Engineer: The target is a DUF2147 domain-containing protein from Sphingomonadales.

Target sequence: MRKRFVLAAMGALMLPGAAQSQSFFSCKGNDGRFWGLHRVDGSSIQLWNPGKGWSQNLCAERECQITAEQIEMRWNTRSEGQYAYTDTRHHFSVNRRSGTGSLSYISDQWGYDGRPYTPNGWDPHSEGTTPGTCEKYADPEGGPPKF

Starting minibinder: MSEKEILKNELADGHLFEFAKKTNLNGNVDVSFEDVEKIILKVLSKFSEERRERVIKKVIKKLKEISSDPDRVVFDDEQKNEVSKLIVKILFGE

Structure prediction before any mutation:
């Protein structure tokens, strides 16, 4: 009777709200670099900037994968000097269960003629991976007002 | 272009390449002062120990003016280029 309908309706209404879409985590490389305080939901990743607030969604310009188990970002940067420029491919990855992460780079230095640029005989190519850790963090804007 | 000018630019671009490896997720360089010393020693390996030590001392003094952390510094692309120009100025008096 009304109890069965109410229980079914309560069951539908009592479905846990979808896992809160937003979580916060803080990351640090084993080399001591602070990788940032992140805010993540199902489709966006943002970095906290003290004094400025949350960045734009990094996934607007980066290739992102966000699942229950894993967060990954890939992006490219270019640094320009007078005779050469450096293209770097970046890969950030973190396992959401263990908190284990990594930040990798593949860098190549080029002359503006498009050939590899080898100043002083250096290898114009470099790559590396830094392991790190991430942990759950509180909302930096949470808590009672201090004033 | 003179050989001296080419060497200046190779050294400046060499430091940019090495610091690019130490960027964090927001694109800033984040390095310990120990790593700054290692980078300078590597890039200036053809220079005398006395000249390398002079560069290290002055660059670290400059970077400590920016940093609030006694062991590390964080700097952006503009500051990265300023460091590269400082190195050239120290070595060549320009």
């Amino acid at each position: 009777m009304r109890k069965r309908f109410v229980l079914a309706a309560m069951g539908a209404l009592m479905l846990p709200g979808a896992a809160q879409s937003q979580s916060f985590f803080s990351c640090k490389g084993n080399d001591g670099r602070f990788w940032g305080l992140h805010r993540v939901d199902g489709s966006s990743i943002q970095l906290w900037n003290p004094g400025k607030g949350w960045s734009q969604n990094l996934c607007a310009e980066r290739e992102c994968q966000i699942t229950a188990e894993q967060i990954e970002m890939r992006w490219n940067t270019r640094s320009e000097g007078q005779y050469a420029y450096t293209d770097t491919r970046h890969h950030f990855s973190v396992n959401r269960r263990s908190g284990t992460g990594s930040l990798s780079y593949i860098s190549d230095q080029w002359g503006y003629d498009g050939r590899p640029y080898t100043p002083n005989g250096w290898d114009p190519h470099s790559e590396g991976t830094t392991p790190g850790t991430c942990e759950k963090y509180a909302d930096p804007e949470g808590g009672p007002p201090k004033f | 272009m003179s050989e001296k000018e080419i060497l200046k630019n190779e050294l400046a671009d060499g430091h940019l390449f090495e610091f690019a490896k130490k960027t964090n997720l927001n694109g800033n360089v984040d390095v310990s002062f120990e790593d700054v010393e290692k980078i300078i020693l590597k890039v200036l390996s053809k220079f005398s120990e006395e000249r390398r030590e002079r560069v290290i001392k002055k660059v670290i003094k400059k970077l400590k003016e920016i940093s609030s952390d006694p062991d590390r510094v964080v700097f952006d692309d503009e500051q990265k280029n300023e460091v590269s120009k400082l190195i050239v100025k120290i070595l060549f008096g320009e």

Analyst: All structures and binding effects here come from computation rather than experiment.

Engineer: The first step makes D13->R in the binder's first helix and K42->E in its second. What do the old residues touch?

Analyst: D13 hydrogen-bonds to the backbone of target Q82, Y83 and A84, and through its own backbone to Q109. K42 has no lasting contact. Predicted binding is much weaker, with no reliable placement of the binder. A long, positive arginine probably cannot replace a short carboxylate accepting backbone hydrogen bonds, though the other swap may contribute.

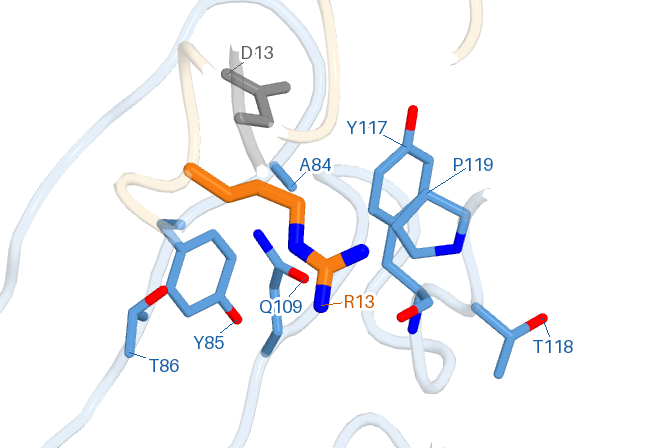
D13->R laid onto the parent's pose near target A84, Y85 and Q109, with the old side chain gray, the new one orange and target residues blue. Each close-up shows one of several predicted models, with close polar atoms joined by dashes; only those that persist from model to model count as bonds in the text.

Engineer: What about M1->F at the binder's tip, with F17->M in helix 1?

Analyst: M1 rests on target Y83, and F17 on target T86, S107, Q109 and S126. Predicted binding is stronger, so this becomes the parent. F1 only grazes Y83, M17 lies against target Q109 and P124, and binder R72 gains target R33. These contacts don't clearly explain the improvement or single out either swap.

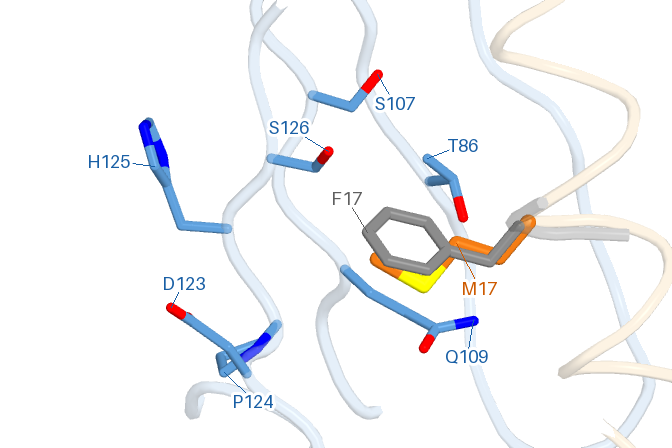
F17->M beside target T86, S107, Q109 and P124.

Engineer: And M17->G with D30->N, in the binder's first strand?

Analyst: M17 covers target Q109 and P124, while D30 lies against target R33 and hydrogen-bonds to the F34 backbone. The pair leaves predicted binding far weaker and the docking uncertain. Glycine removes a side chain and tends to loosen helices, while asparagine removes a negative charge beside an arginine. Either could be responsible.

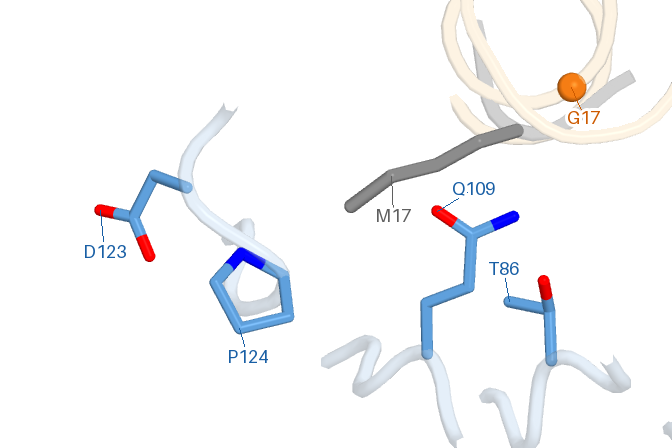
M17->G near target T86, Q109 and P124.

Engineer: How do G14->L and M17->F fare, both in helix 1?

Analyst: G14 just brushes target W122, and M17 has the same partners as before. Here predicted binding is stronger, and both swaps carry forward. L14 meets target P119 and W122, while F17 spreads across target T86, S107, D108, Q109, P124 and H125. Leucine plausibly fills a hydrophobic gap and steadies the helix, but its effect can't be separated from phenylalanine's.

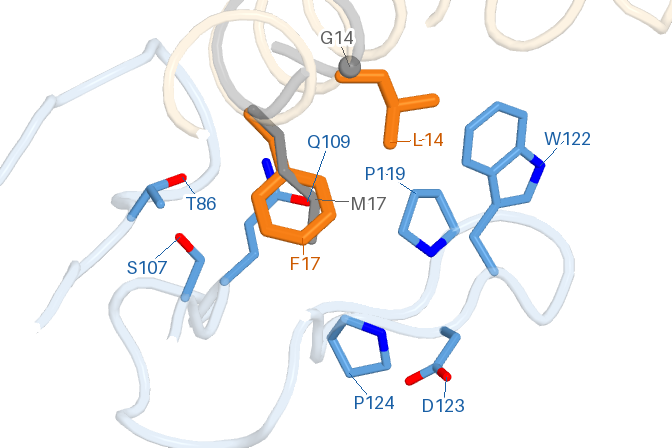
M17->F and G14->L with target T86, Q109, P119 and W122.

Engineer: Suppose helix 1 takes N9->S and D13->N.

Analyst: N9 sits against target Q82 and Y83, and D13 bonds to the backbone of that loop and of A84. The result is much weaker predicted binding. S9 hardly reaches target P119, and N13 ends up by target W122, without those bonds. Asparagine is about aspartate's size, so the carboxylate may be what counts, although shortening position 9 could also matter.

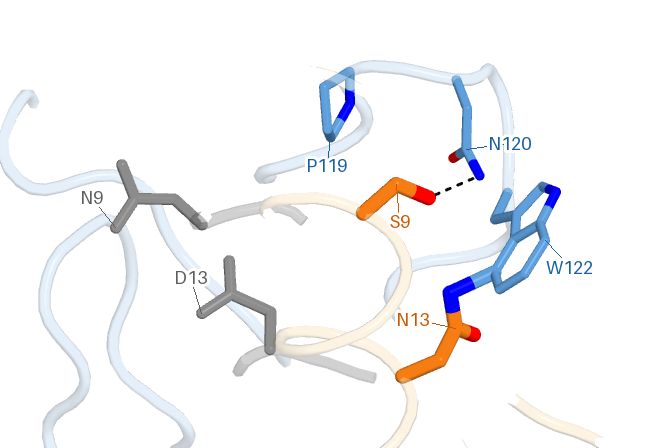
D13->N and N9->S near target P119, N120 and W122, with the old binder laid onto the new pose.

Engineer: What happens with F17->H and K46->S, in a binder loop?

Analyst: F17 covers the patch around target T86 and Q109, whereas K46 only skims target N120. Predicted binding is far weaker than the parent's. The binder shifts: H17 touches target S126, S46 has no stable partner, and binder N9 leaves target Q82 and Y83. A smaller, more polar ring probably holds the patch poorly, though it isn't tested alone.

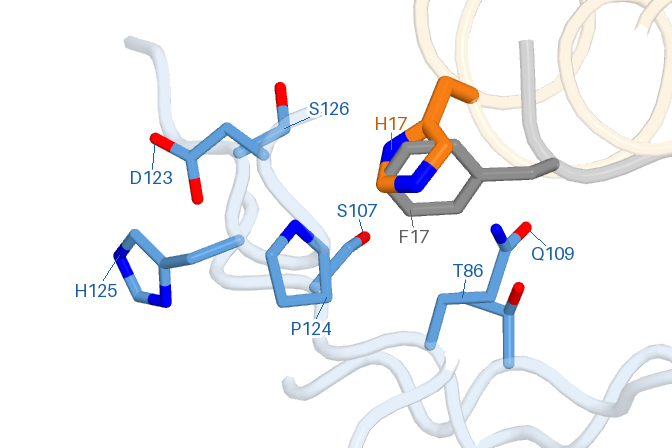
F17->H with target T86, Q109, P124 and S126.

Engineer: Take N9->M together with V43->Y, in helix 2.

Analyst: N9 contacts target Q82 and Y83, and V43 is at the fringe of target W122. This one comes out with weaker predicted binding. M9 reaches target Y83 and Y117, and Y43 leans on W122, but binder L14 loses target P119 and W122. The tyrosine may be competing with leucine for that surface.

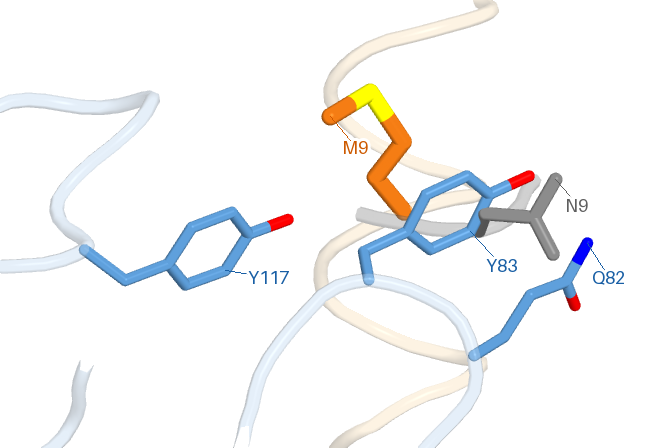
N9->M beside target Q82, Y83 and Y117.

Engineer: What of K21->F in helix 1 and L25->Y in the following loop?

Analyst: K21 lies along target Y105 and S126. L25 nestles among target W35, F92 and L103, its backbone bonded to target R62. Predicted binding becomes much weaker, and no dependable arrangement emerges. Tyrosine may fit leucine's pocket badly, or the rigid phenylalanine may be a poor substitute for a flexible, charged lysine.

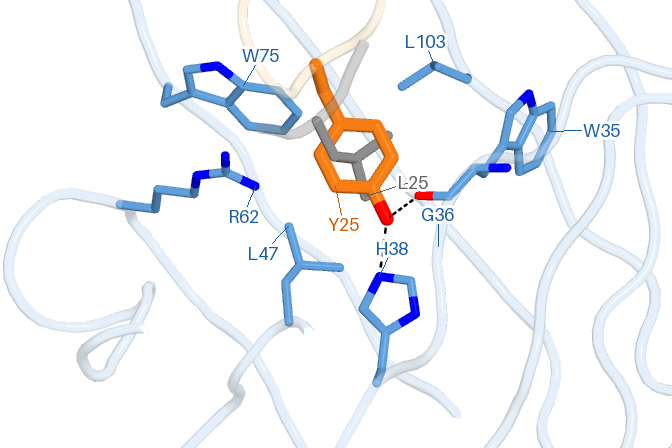
L25->Y among target W35, H38, L47, W75 and L103.

Engineer: And L25->Y paired with D30->E?

Analyst: L25 occupies that pocket, and D30 contacts target R33 and the F34 backbone. For this pair, predicted binding is much weaker. E30 keeps aspartate's contacts. Y25 hydrogen-bonds to target H38 and the W35 backbone but loses F92, while binder F17 loses target S107 and P124. I suspect the bulkier, polar ring disturbs the fit, without ruling out the glutamate.

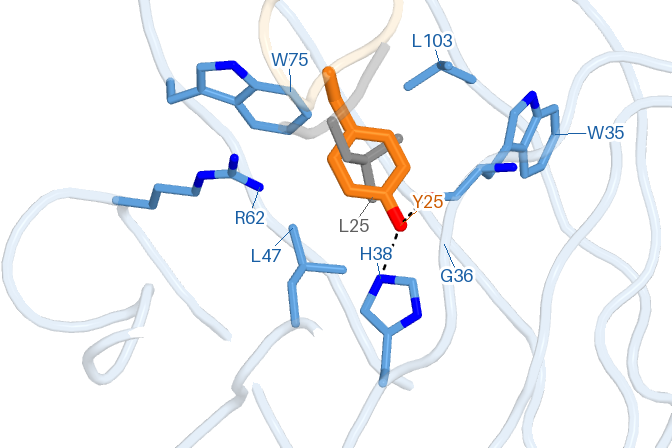
L25->Y with target W35, H38, R62 and W75.

Engineer: How about L14->Y and K22->D, both in helix 1?

Analyst: L14 rests on target P119 and W122, and K22 has only a glancing contact with target R33. Far weaker predicted binding follows, with no trustworthy pose. Tyrosine may be too large where leucine fits, and aspartate is less favorable in a helix than lysine, but neither explanation is isolated.

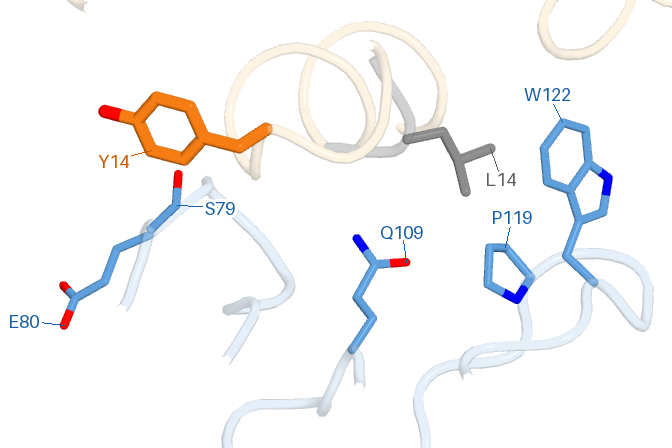
L14->Y laid onto the parent's pose near target Q109, P119 and W122.

Engineer: What does I6->K do alone, early in helix 1?

Analyst: I6 touches target Y83. With lysine, predicted binding is stronger, making this the new parent. K6 still lies against Y83, where its hydrocarbon stem and positive tip could both suit an aromatic ring. Binder N9 gains a hydrogen bond to Y83, L14 reaches target Y117, and F17 trades target S107 and P124 for A84. A resettling of the helix may be part of the benefit.

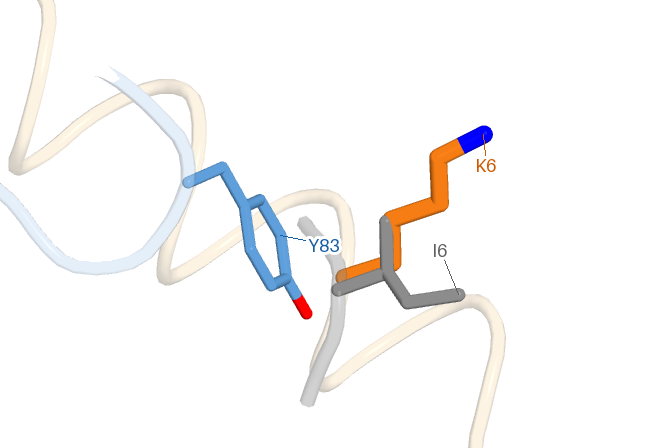
I6->K beside target Y83.

Engineer: Then N9->D with E18->A, along the same helix?

Analyst: N9 contacts target Q82 and hydrogen-bonds to Y83, while E18 lies on target W122. Together the swaps make predicted binding much weaker. D9 stays in place without the hydrogen bond, and A18 has no persistent contact. Placing another negative charge a turn from binder D13 may be costly, as may shortening position 18.

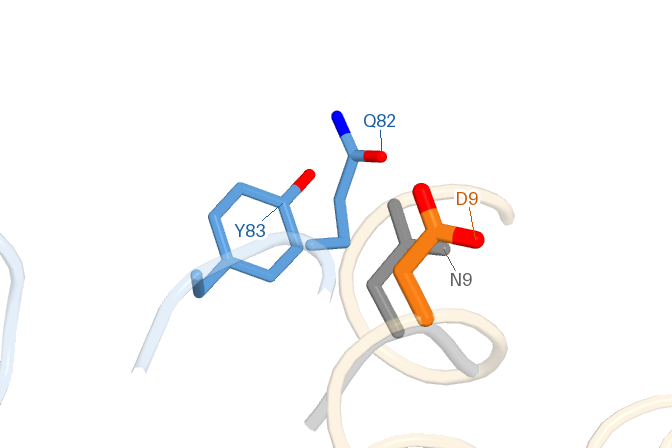
N9->D next to target Q82 and Y83.

Engineer: And L16->Y by itself, also in helix 1?

Analyst: L16 sits against target S79. Predicted binding is weaker with tyrosine. Y16 adds contact with target E80, but the hydrogen bonds from binder N9 to target Y83 and from binder D13 to target A84 disappear. The larger ring probably nudges the helix out of alignment with that loop.

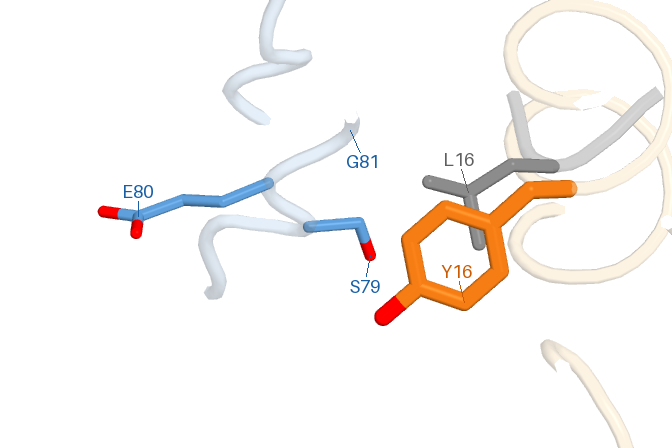
L16->Y beside target S79, E80 and G81.

Engineer: What comes of E18->L with L25->Q?

Analyst: E18 touches target W122, and L25 is surrounded by target W35, W75, F92 and L103. Relative to the parent, predicted binding is much weaker. L18 keeps W122. Q25 hydrogen-bonds to target H38, R62 and the W35 backbone, yet loses F92 and L103. Those polar bonds seemingly cannot repay the lost hydrophobic packing, though position 18 may share the cost.

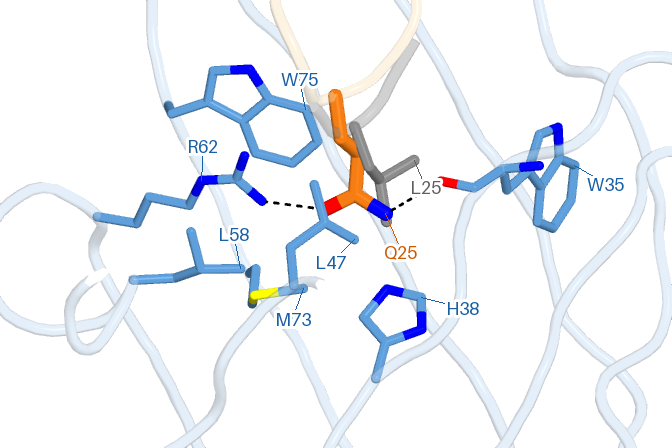
L25->Q among target W35, H38, R62 and W75.

Engineer: And L25->W alone?

Analyst: L25 starts in the same pocket, its backbone bonded to target R62. Tryptophan gives far weaker predicted binding. W25 keeps leucine's partners, adds target L47, and hydrogen-bonds to target H38 and the W35 backbone. However, binder T23 loses target H90, N24 loses target W35, and L14 loses target Y117. An oversized residue in the pocket probably displaces its neighbors.

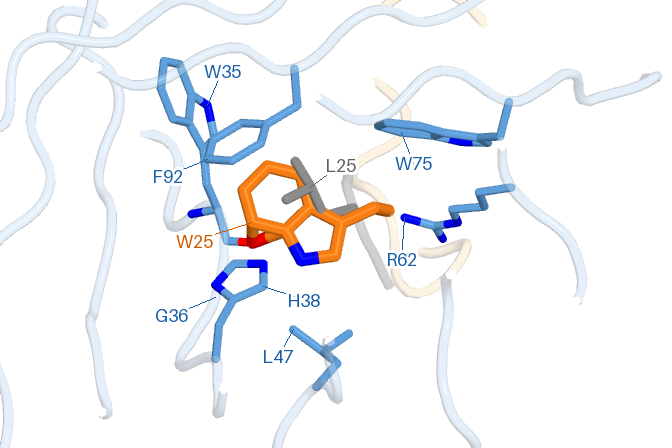
L25->W among target W35, H38, W75 and F92.

Engineer: Which design is best overall?

Analyst: The one carrying M1->F, I6->K and G14->L, with F17 restored. Its predicted binding is much stronger than the starting design's, and its modelled interface is well defined.

Final sequence: FSEKEKLKNELADLHLFEFAKKTNLNGNVDVSFEDVEKIILKVLSKFSEERRERVIKKVIKKLKEISSDPDRVVFDDEQKNEVSKLIVKILFGE

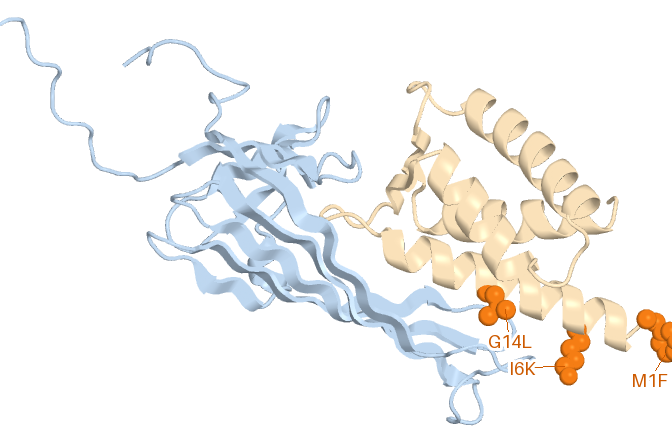
The whole final complex, with the target pale blue, the binder pale orange and side chains that differ from the start as orange spheres.

Engineer: So what does this target want from a binder?

Analyst: The predictions favor a helix and its following loop, anchored by both polar and hydrophobic residues. Binder D13 offers a short carboxylate to the backbone of target Q82, Y83 and A84, supported by binder N9 and K6 at Y83. Binder L14 supplies a medium hydrophobic side chain for target Y117, P119 and W122. Position 17 suits a substantial nonpolar residue, phenylalanine or methionine, beside target Q109. Binder L25 fits the pocket of target W35, W75, F92 and L103, while binder D30 and R72 stay near target R33.

The clearest things to avoid are tyrosine at binder position 16 and tryptophan at 25. Paired swaps also argue, less directly, against replacing N9 or D13, putting tyrosine at 14, using glycine or histidine at 17, and placing tyrosine or glutamine at 25. In these predictions, extra contacts at one position are a poor trade when they unseat the rest of the interface.